# Reading a Helical Binder Against an ArsR/SmtB Family Protein

## The surface to be covered

The target is an ArsR/SmtB family transcription factor from Pelagibacterium, and the sequence shown may be only one domain of it. Proteins of this family are typically small DNA-binding repressors. The binder covers a surface built mostly from helices, with two strand residues at one edge. Much of that surface is positively charged, with several arginines close together, and beside them lie greasy patches made by leucine, valine, methionine and proline.

Target sequence: MTAAGAIEARPPSIATEAQSLVFTALSDATRRAIIERLASNGPMTVGRLSEPFAVSAPAISRHLRVLEMAGLVTRSVDRQWRICTLELDNLKAARAWLDRVVHTGT

The binder is a minibinder of 91 residues, made of helices joined by short loops.

Starting design: MKELLERLKQPLTDEEADKVIEELAKEIVKDAGEEFENMKDIEEKKKEVKEFMWTPLQIMELVLKPKIAKRLYKRAEKEYEKYVKEVEKKQ

Predicted complex (target, then binder):
Amino acid sequence: MTAAGAIEARPPSIATEAQSLVFTALSDATRRAIIERLASNGPMTVGRLSEPFAVSAPAISRHLRVLEMAGLVTRSVDRQWRICTLELDNLKAARAWLDRVVHTGT
Amino acid sequence: MKELLERLKQPLTDEEADKVIEELAKEIVKDAGEEFENMKDIEEKKKEVKEFMWTPLQIMELVLKPKIAKRLYKRAEKEYEKYVKEVEKKQ
């Protein structure tokens, strides 16, 4: 039996490109902490989100932009405030890929 | 912004690519200007807009062909220079 399934391995998809952006976004400790804070507390204003971080407000804005481009955060306007919300779909896709690799390597 | 980025990954003529690059660069700079539109210190605003616009460019470089990424960077610099002139006129 040859590994013919390797030729028909799961094709690159939209999830593969999203994975590249997600893993780039997750490579920074501050961005991981932002994600954890949103996961624990739910949606919150940019101001409240920023409070525990010892970086400037513009630096937080740049981190949020990276997370937004990776599809991990959305920002919306509620009256006069910008609300940051964690989006799980791309995280779940990255987790599924990791789960597959871990099970295959076992 | 994502729609334009996806178009740059597709086969395009040089003319088509130039149009998409122009549109994307304008969007990048416009988005950065809006992020700091309420900042009152003009010199600080110019600095922070420049820093903010480079973030998406660095990320896009990861998924674009090198020549396309270089063209996008150059066009974004031109659009930033226009932004600076606009901000200085309102002073």

In the starting model, the binder's helix 2 placed E35 against the target's S61, R75 and R82, D31 against R65, and F36 against P58. Its helix 3 ran alongside, with E48 near P58 and R62, F52 among S61, R62 and R65, and P56, I59, M60 and L62 reaching toward L21, T24 and M69. Near the binder's start, M1 touched R65 and K9 paired with the target's E17.

All the structures here are modelled, and the binding changes reflect how a structure prediction model rated each variant's interface; nothing was measured. Each step below altered the running best, which at first was the starting design.

## Helices 2 and 4

The first step was E34→R, on helix 2, which swapped a negative side chain for a positive one. Predicted binding was unchanged, and the starting design stayed the running best. Neither E34 nor R34 had a steady contact with the target. The charge reversal probably mattered little because this side chain does not take part in the interface.

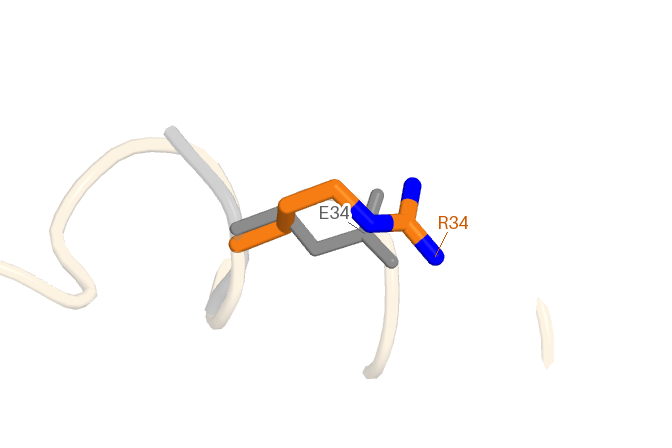
E34→R on the binder, with the old side chain in gray and the new one in orange; target residues would be blue, but none is close enough to be drawn. Throughout, dashed lines are the polar contacts of just the one model drawn; only those that persist from model to model count as bonds in the text.

The next step, K74→N, removed a positive charge from helix 4. It was predicted to be neutral, so the running best did not change. K74 had no steady contact with the target, and N74 made none either, which is the likely reason that losing the charge had no visible effect.

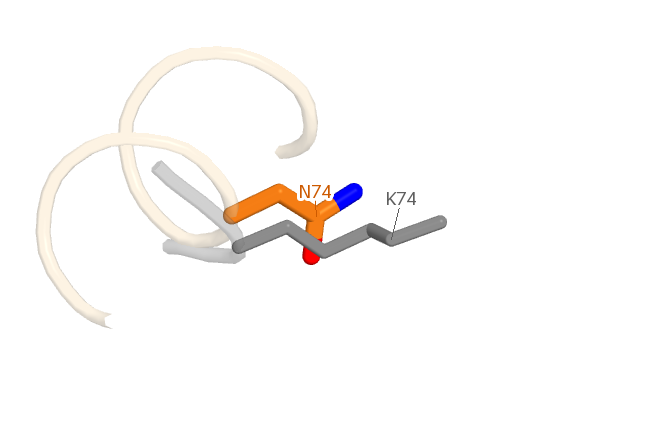
K74→N on helix 4 of the binder, with no target residue close enough to be drawn.

Then came three mutations together, E35→H + F36→L + P56→A, two on helix 2 and one on helix 3. The variant was predicted to bind far more weakly, and it was dropped. In the running best, E35 hydrogen-bonded to S61 and formed salt bridges with R75 and R82, F36 rested on P58, and P56 touched M69. The model could not place the variant reliably, so its new contacts cannot be read. Histidine is a poor stand-in for a full negative charge, which may have contributed, but this step cannot divide the blame among the three.

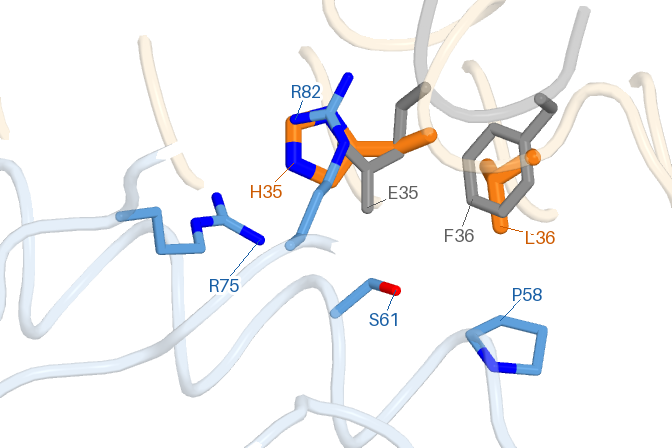
E35→H and F36→L on helix 2 of the binder, near the target's P58, S61, R75 and R82.

Another triple followed: V29→I + Q58→G + R75→E, where R75 is the binder's own residue on helix 4 and not the target's R75. Predicted binding held steady, and the starting design was kept. None of the three positions had a steady target contact before or after. Even a charge reversal and a glycine placed in a helix were tolerated, presumably because these side chains sit away from the target.

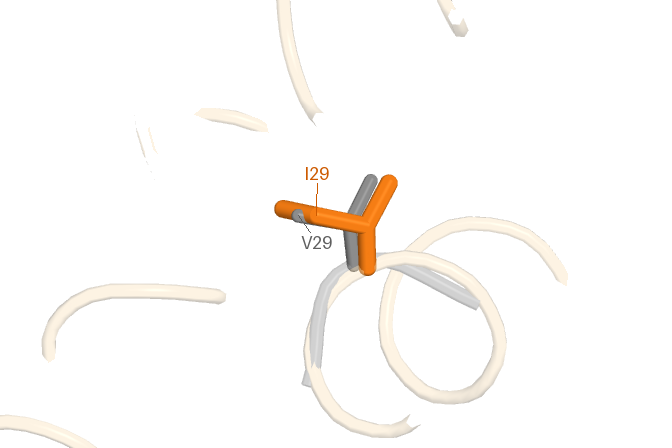
V29→I, one of three mutations made together, with no target residue close enough to be drawn.

## Helix 3 along R62, R65 and L21

P56→D put an acid on helix 3 where the running best had a proline. This mutation was predicted to be strongly beneficial, and the variant became the running best. P56 had rested on the target's M69, whereas D56 turned to R65, touching it and forming a salt bridge. Elsewhere, I59 gained a contact with V66, and V63 gained one with E17. The likeliest reason is charge: a negative side chain suits an arginine-rich surface better than an uncharged proline does.

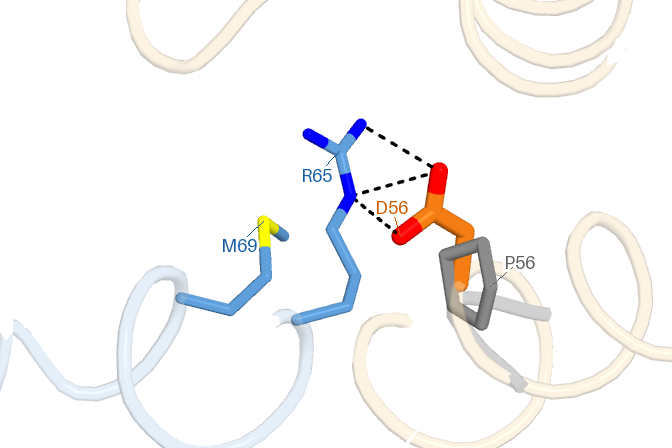
P56→D on helix 3 of the binder, with the target's R65 and M69.

With D56 in place, the next step was E51→D, also on helix 3. The variant was neither a better nor a poorer predicted binder, so the running best stood. E51 lay against the target's R62, and so did D51. Aspartate is shorter but carries the same negative charge, which probably explains why the exchange cost nothing.

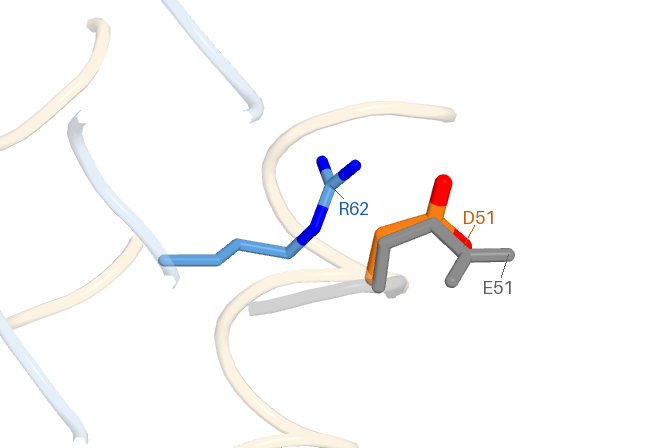
E51→D on helix 3 of the binder, beside the target's R62.

V63→S, further along the same helix, replaced a greasy side chain with a small polar one. It was predicted to be deleterious, and the running best was kept. V63 had nestled against the target's E17 and L21, while S63 had no steady contact with either. Serine is smaller and more polar than valine, so it probably offers L21 a less suitable partner.

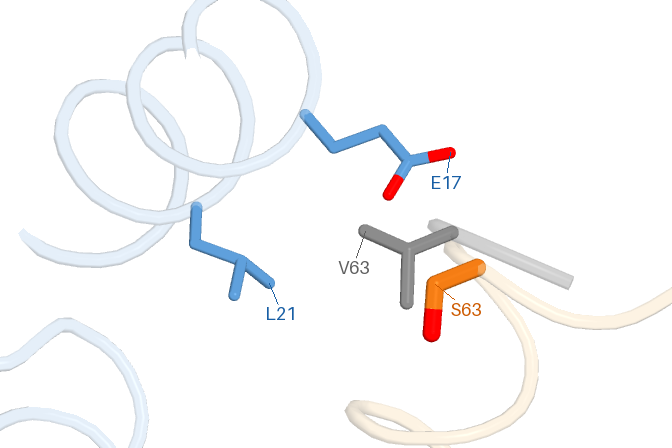
V63→S on helix 3 of the binder, near the target's E17 and L21.

## Around P58 and R65

M39→F changed a residue in the binder's loop after helix 2, giving it a large aromatic ring. Predicted binding was unchanged, and the running best carried on as before. M39 had made only a slight contact with the target's P58, and F39 made a fuller one. The extra contact was not matched by any predicted gain, and the contacts do not say why.

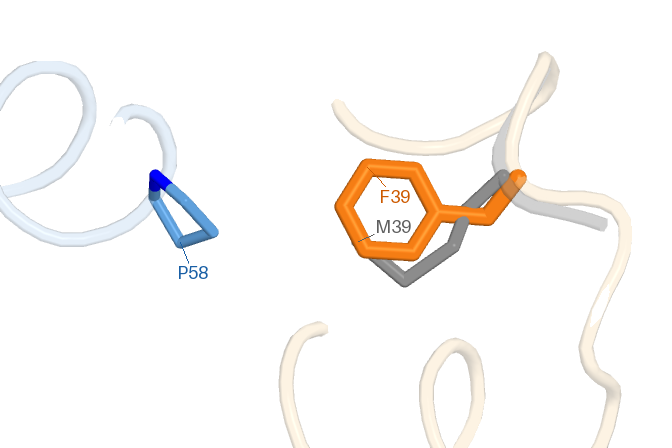
M39→F in a loop of the binder, near the target's P58.

On helix 2, D31→E lengthened an acidic side chain. The mutation was expected neither to help nor to hurt, and D31 was retained. D31 formed a salt bridge with the target's R65, and E31 formed the same one. The two acids carry the same charge, which is probably what this spot depends on.

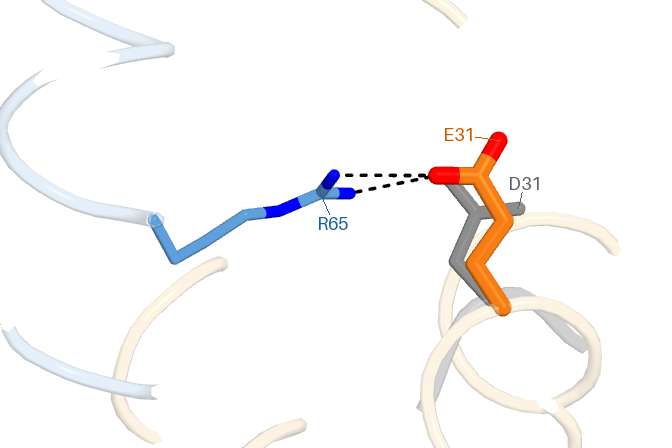
D31→E on helix 2 of the binder, facing the target's R65.

Q58→R then placed a positive charge on helix 3. It was predicted to be neutral, leaving the running best in place. Neither Q58 nor R58 had a steady contact with the target. As with the earlier glycine at this position, the side chain appears to lie outside the interface, so its identity probably matters little.

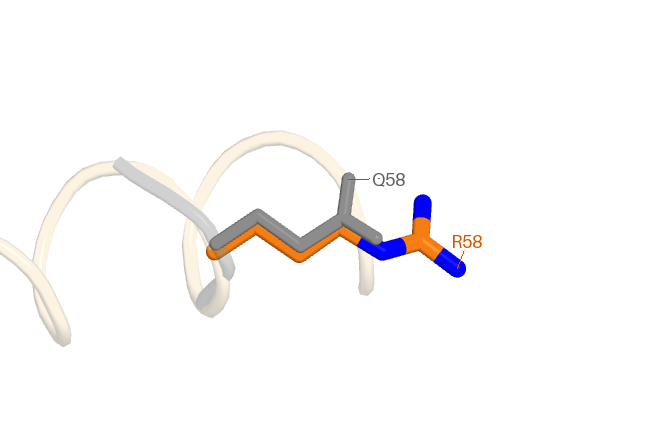
Q58→R on helix 3 of the binder, with no target residue close enough to be drawn.

## Acids facing the target's arginines

E35→R reversed the charge at a helix 2 position in the middle of the contact surface. The variant was predicted to bind far more weakly and was not carried forward. E35 had hydrogen-bonded to S61 and bridged to R75 and R82. R35 instead sat near R65, R75 and R82, all of the same charge, and the nearby salt bridge between D31 and R65 was lost as well. Repulsion between like charges is the probable cause.

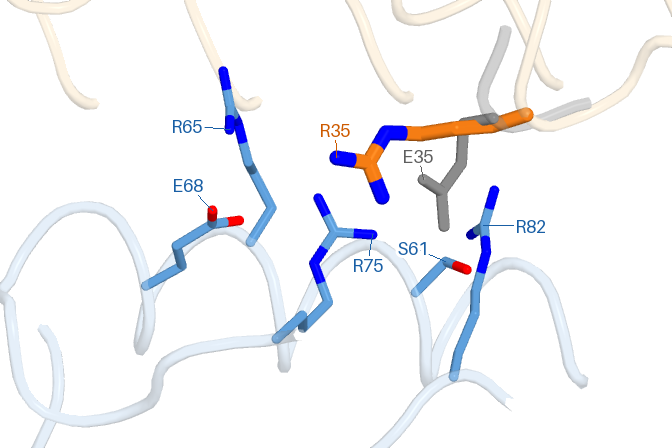
E35→R on helix 2 of the binder, among the target's S61, R65, E68, R75 and R82.

E48→D shortened an acid on helix 3. Predicted binding did not change, and E48 stayed in the running best. E48 touched the target's P58 and formed a salt bridge with R62; D48 kept the first contact but lost the second. Meanwhile E51 formed a salt bridge with R62, and F36 gained a contact with S61. The neighbouring acid may have made up for the lost bridge.

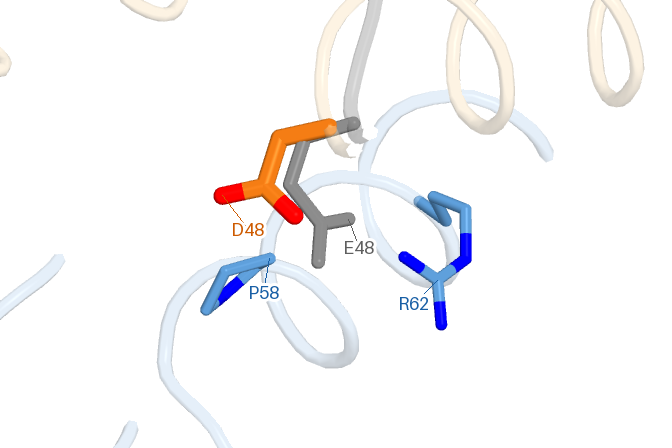
E48→D on helix 3 of the binder, with the target's P58 and R62.

The next step returned to helix 2 with E35→V, which put a greasy side chain in place of the acid. Predicted binding was greatly reduced, so the running best was unaltered. V35 kept no more than a slight contact with S61, and the salt bridges with R75 and R82 were gone. Valine has no charge to offer these arginines, which fits the size of the loss.

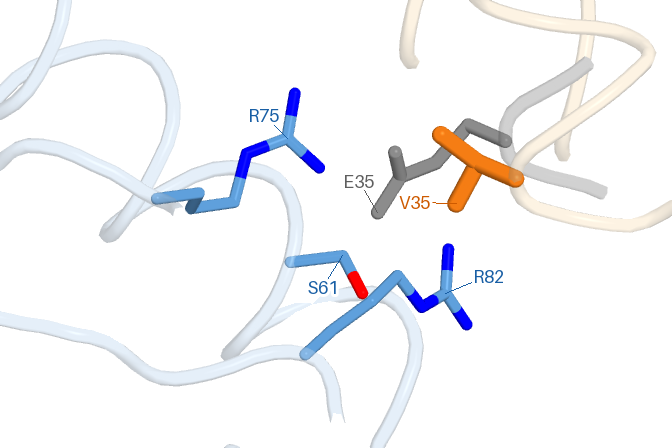
E35→V on helix 2 of the binder, near the target's S61, R75 and R82.

## From the M69 end to the strand arginines

Three mutations were then combined: M1→W + E48→V + T55→Q, the first in the opening loop and the others on helix 3. Together they made a poorer predicted binder, and the running best was kept. W1 still lay against M69, as M1 had. V48 held its contact with P58 but lost the salt bridge with R62, which E51 picked up while giving up its packing there. Q55 replaced a slight contact with a fuller one to R62 and V66, plus a hydrogen bond to the backbone of R62. F36 gained S61, and I59 lost V66. With gains and losses so mixed, the contacts do not explain the result, and no single mutation can be blamed.

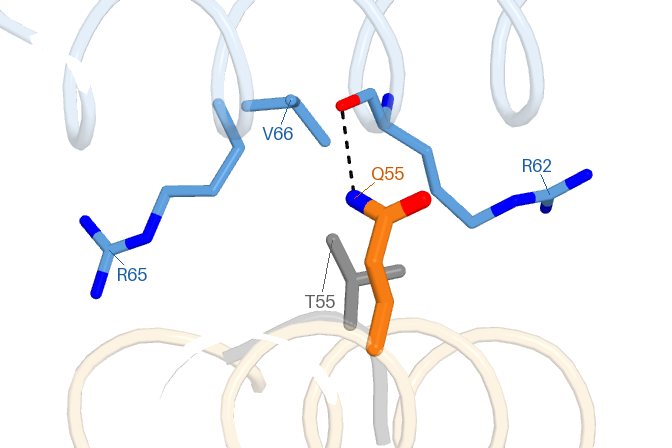
T55→Q, one of three mutations made together, near the target's R62, R65 and V66.

M39→I revisited the loop near P58 with a branched, greasy side chain. It was predicted to be neutral, and M39 remained. The slight contact with P58 disappeared, while F36 gained one with S61. Phenylalanine had also left the prediction unchanged here, so this position probably carries little of the interface.

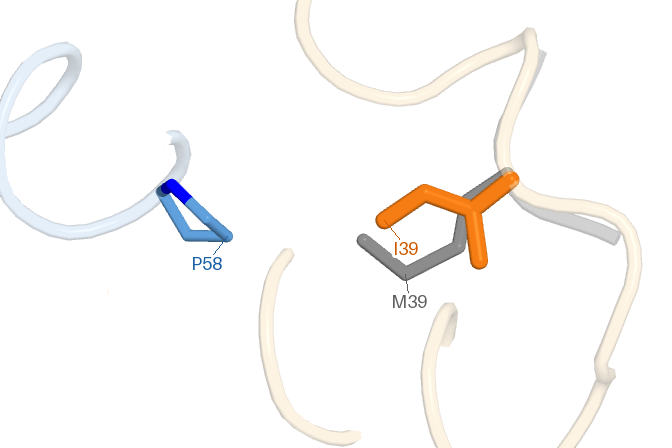
M39→I in a loop of the binder, near the target's P58.

E35→S tried a small, polar, uncharged side chain on helix 2. The mutation was predicted to be severely deleterious, and E35 stayed. The model gave no dependable placement for this variant, so S35's contacts cannot be described. Serine can hydrogen-bond but has no negative charge, and that missing charge is a plausible reason for the loss beside R75 and R82.

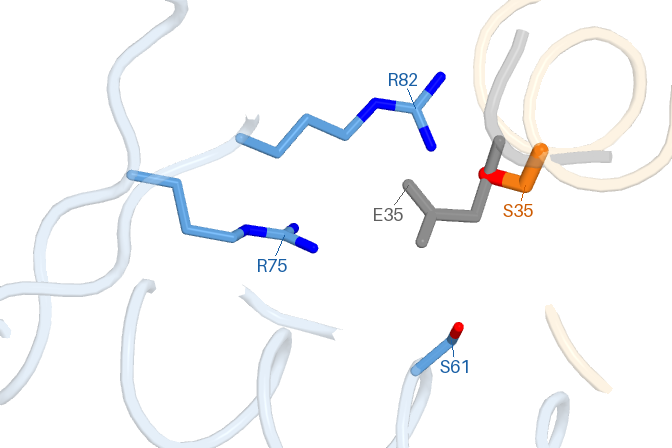
E35→S on helix 2 of the binder, near the target's S61, R75 and R82.

Another step joined three mutations on helix 3: Q58→R + M60→A + E61→R. The combination was predicted to bind more tightly, and it became the running best. M60 had touched M69, and A60 did not; K2, near the binder's start, took up a contact with M69 instead. Neither R58 nor R61 had a steady target contact. Q58→R had been neutral by itself, so the gain probably needed M60→A, E61→R or some combination, but the contacts do not settle which.

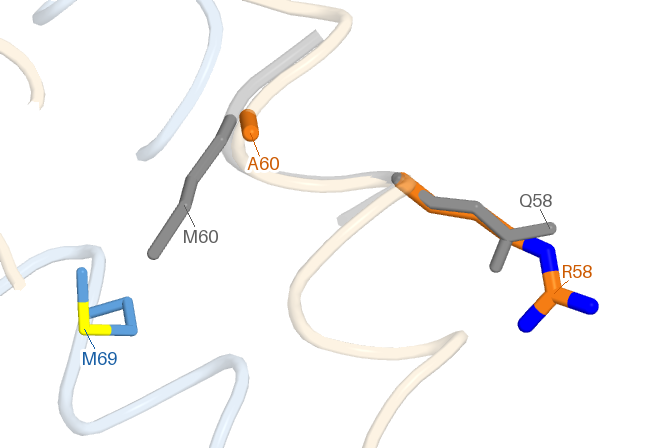
M60→A and Q58→R on helix 3 of the binder, with the target's M69.

From that variant, the next step was E35→A + E51→I + V63→I, across helices 2 and 3. It was predicted to be far more weakly bound, so the running best was retained. A35 had no steady contact, while I51 still lay against R62 and I63 against L21. The binder's whole placement also shifted. Loss of the acid at position 35 probably weighed heavily, since every single replacement tried there had hurt badly, though this step does not isolate it.

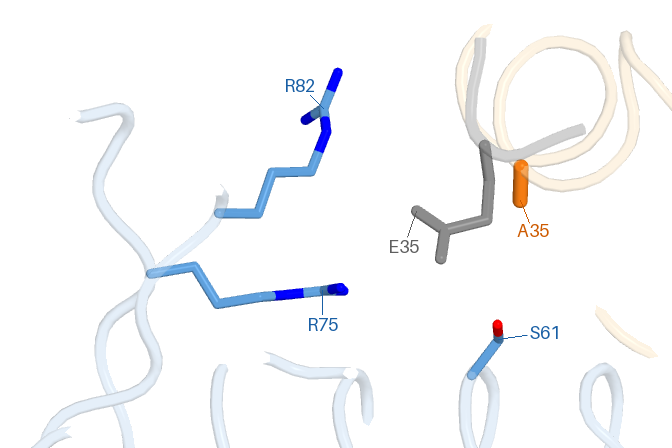
E35→A on helix 2 of the binder, near the target's S61, R75 and R82.

## The best design

The overall best was the variant carrying P56→D, Q58→R, M60→A and E61→R, and its predicted binding was far better than that of the starting design.

Best design: MKELLERLKQPLTDEEADKVIEELAKEIVKDAGEEFENMKDIEEKKKEVKEFMWTDLRIARLVLKPKIAKRLYKRAEKEYEKYVKEVEKKQ

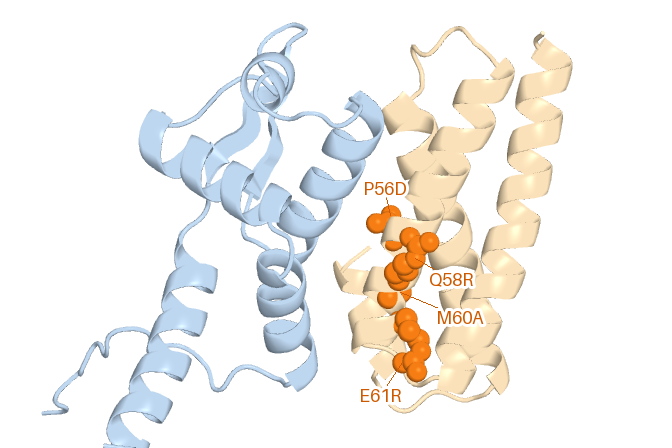
The whole complex, with the target in pale blue, the binder in pale orange, and the side chains that differ from the starting design as orange spheres.

## What this target wants from a binder

Above all, the predictions favor negative charge facing the target's arginines. The clearest case is E35, which meets S61, R75 and R82: arginine, valine and serine each cost a great deal there, and the combinations containing histidine or alanine fared as badly. No aspartate was tried, so the safe advice is to keep glutamate. An acid at position 56, facing R65, brought a large predicted gain over proline. At position 31, also facing R65, either acid served equally well.

R62 is met by E48 and E51. Shortening either one to aspartate was neutral, so the exact length seems less important than the charge. Uncharged replacements at these two positions appeared only in combinations that did worse, so their own cost remains unknown.

Greasy side chains suit the patches between the charges. V63 belongs against L21, and serine there was predicted to hurt; isoleucine kept the contact but was never tested alone. F36 on P58, F52 among S61, R62 and R65, I59 on V66 and M69, and L62 on L21 and T24 complete the modelled interface. These rest on their contacts, since F36 was changed only in a combination and the other three were never changed. Around M69, M1 and K2 make the contact in the best design, and a large side chain at position 60 does not appear to be required.

Positions 34, 39, 58 and 74 tolerated their single changes, so they are reasonable places to adjust other properties of the binder. What the predictions advise against is a positive or uncharged side chain at position 35, a small polar one at position 63, and any assumption that an added contact must bring tighter binding. Whether any of these designs truly binds remains unknown.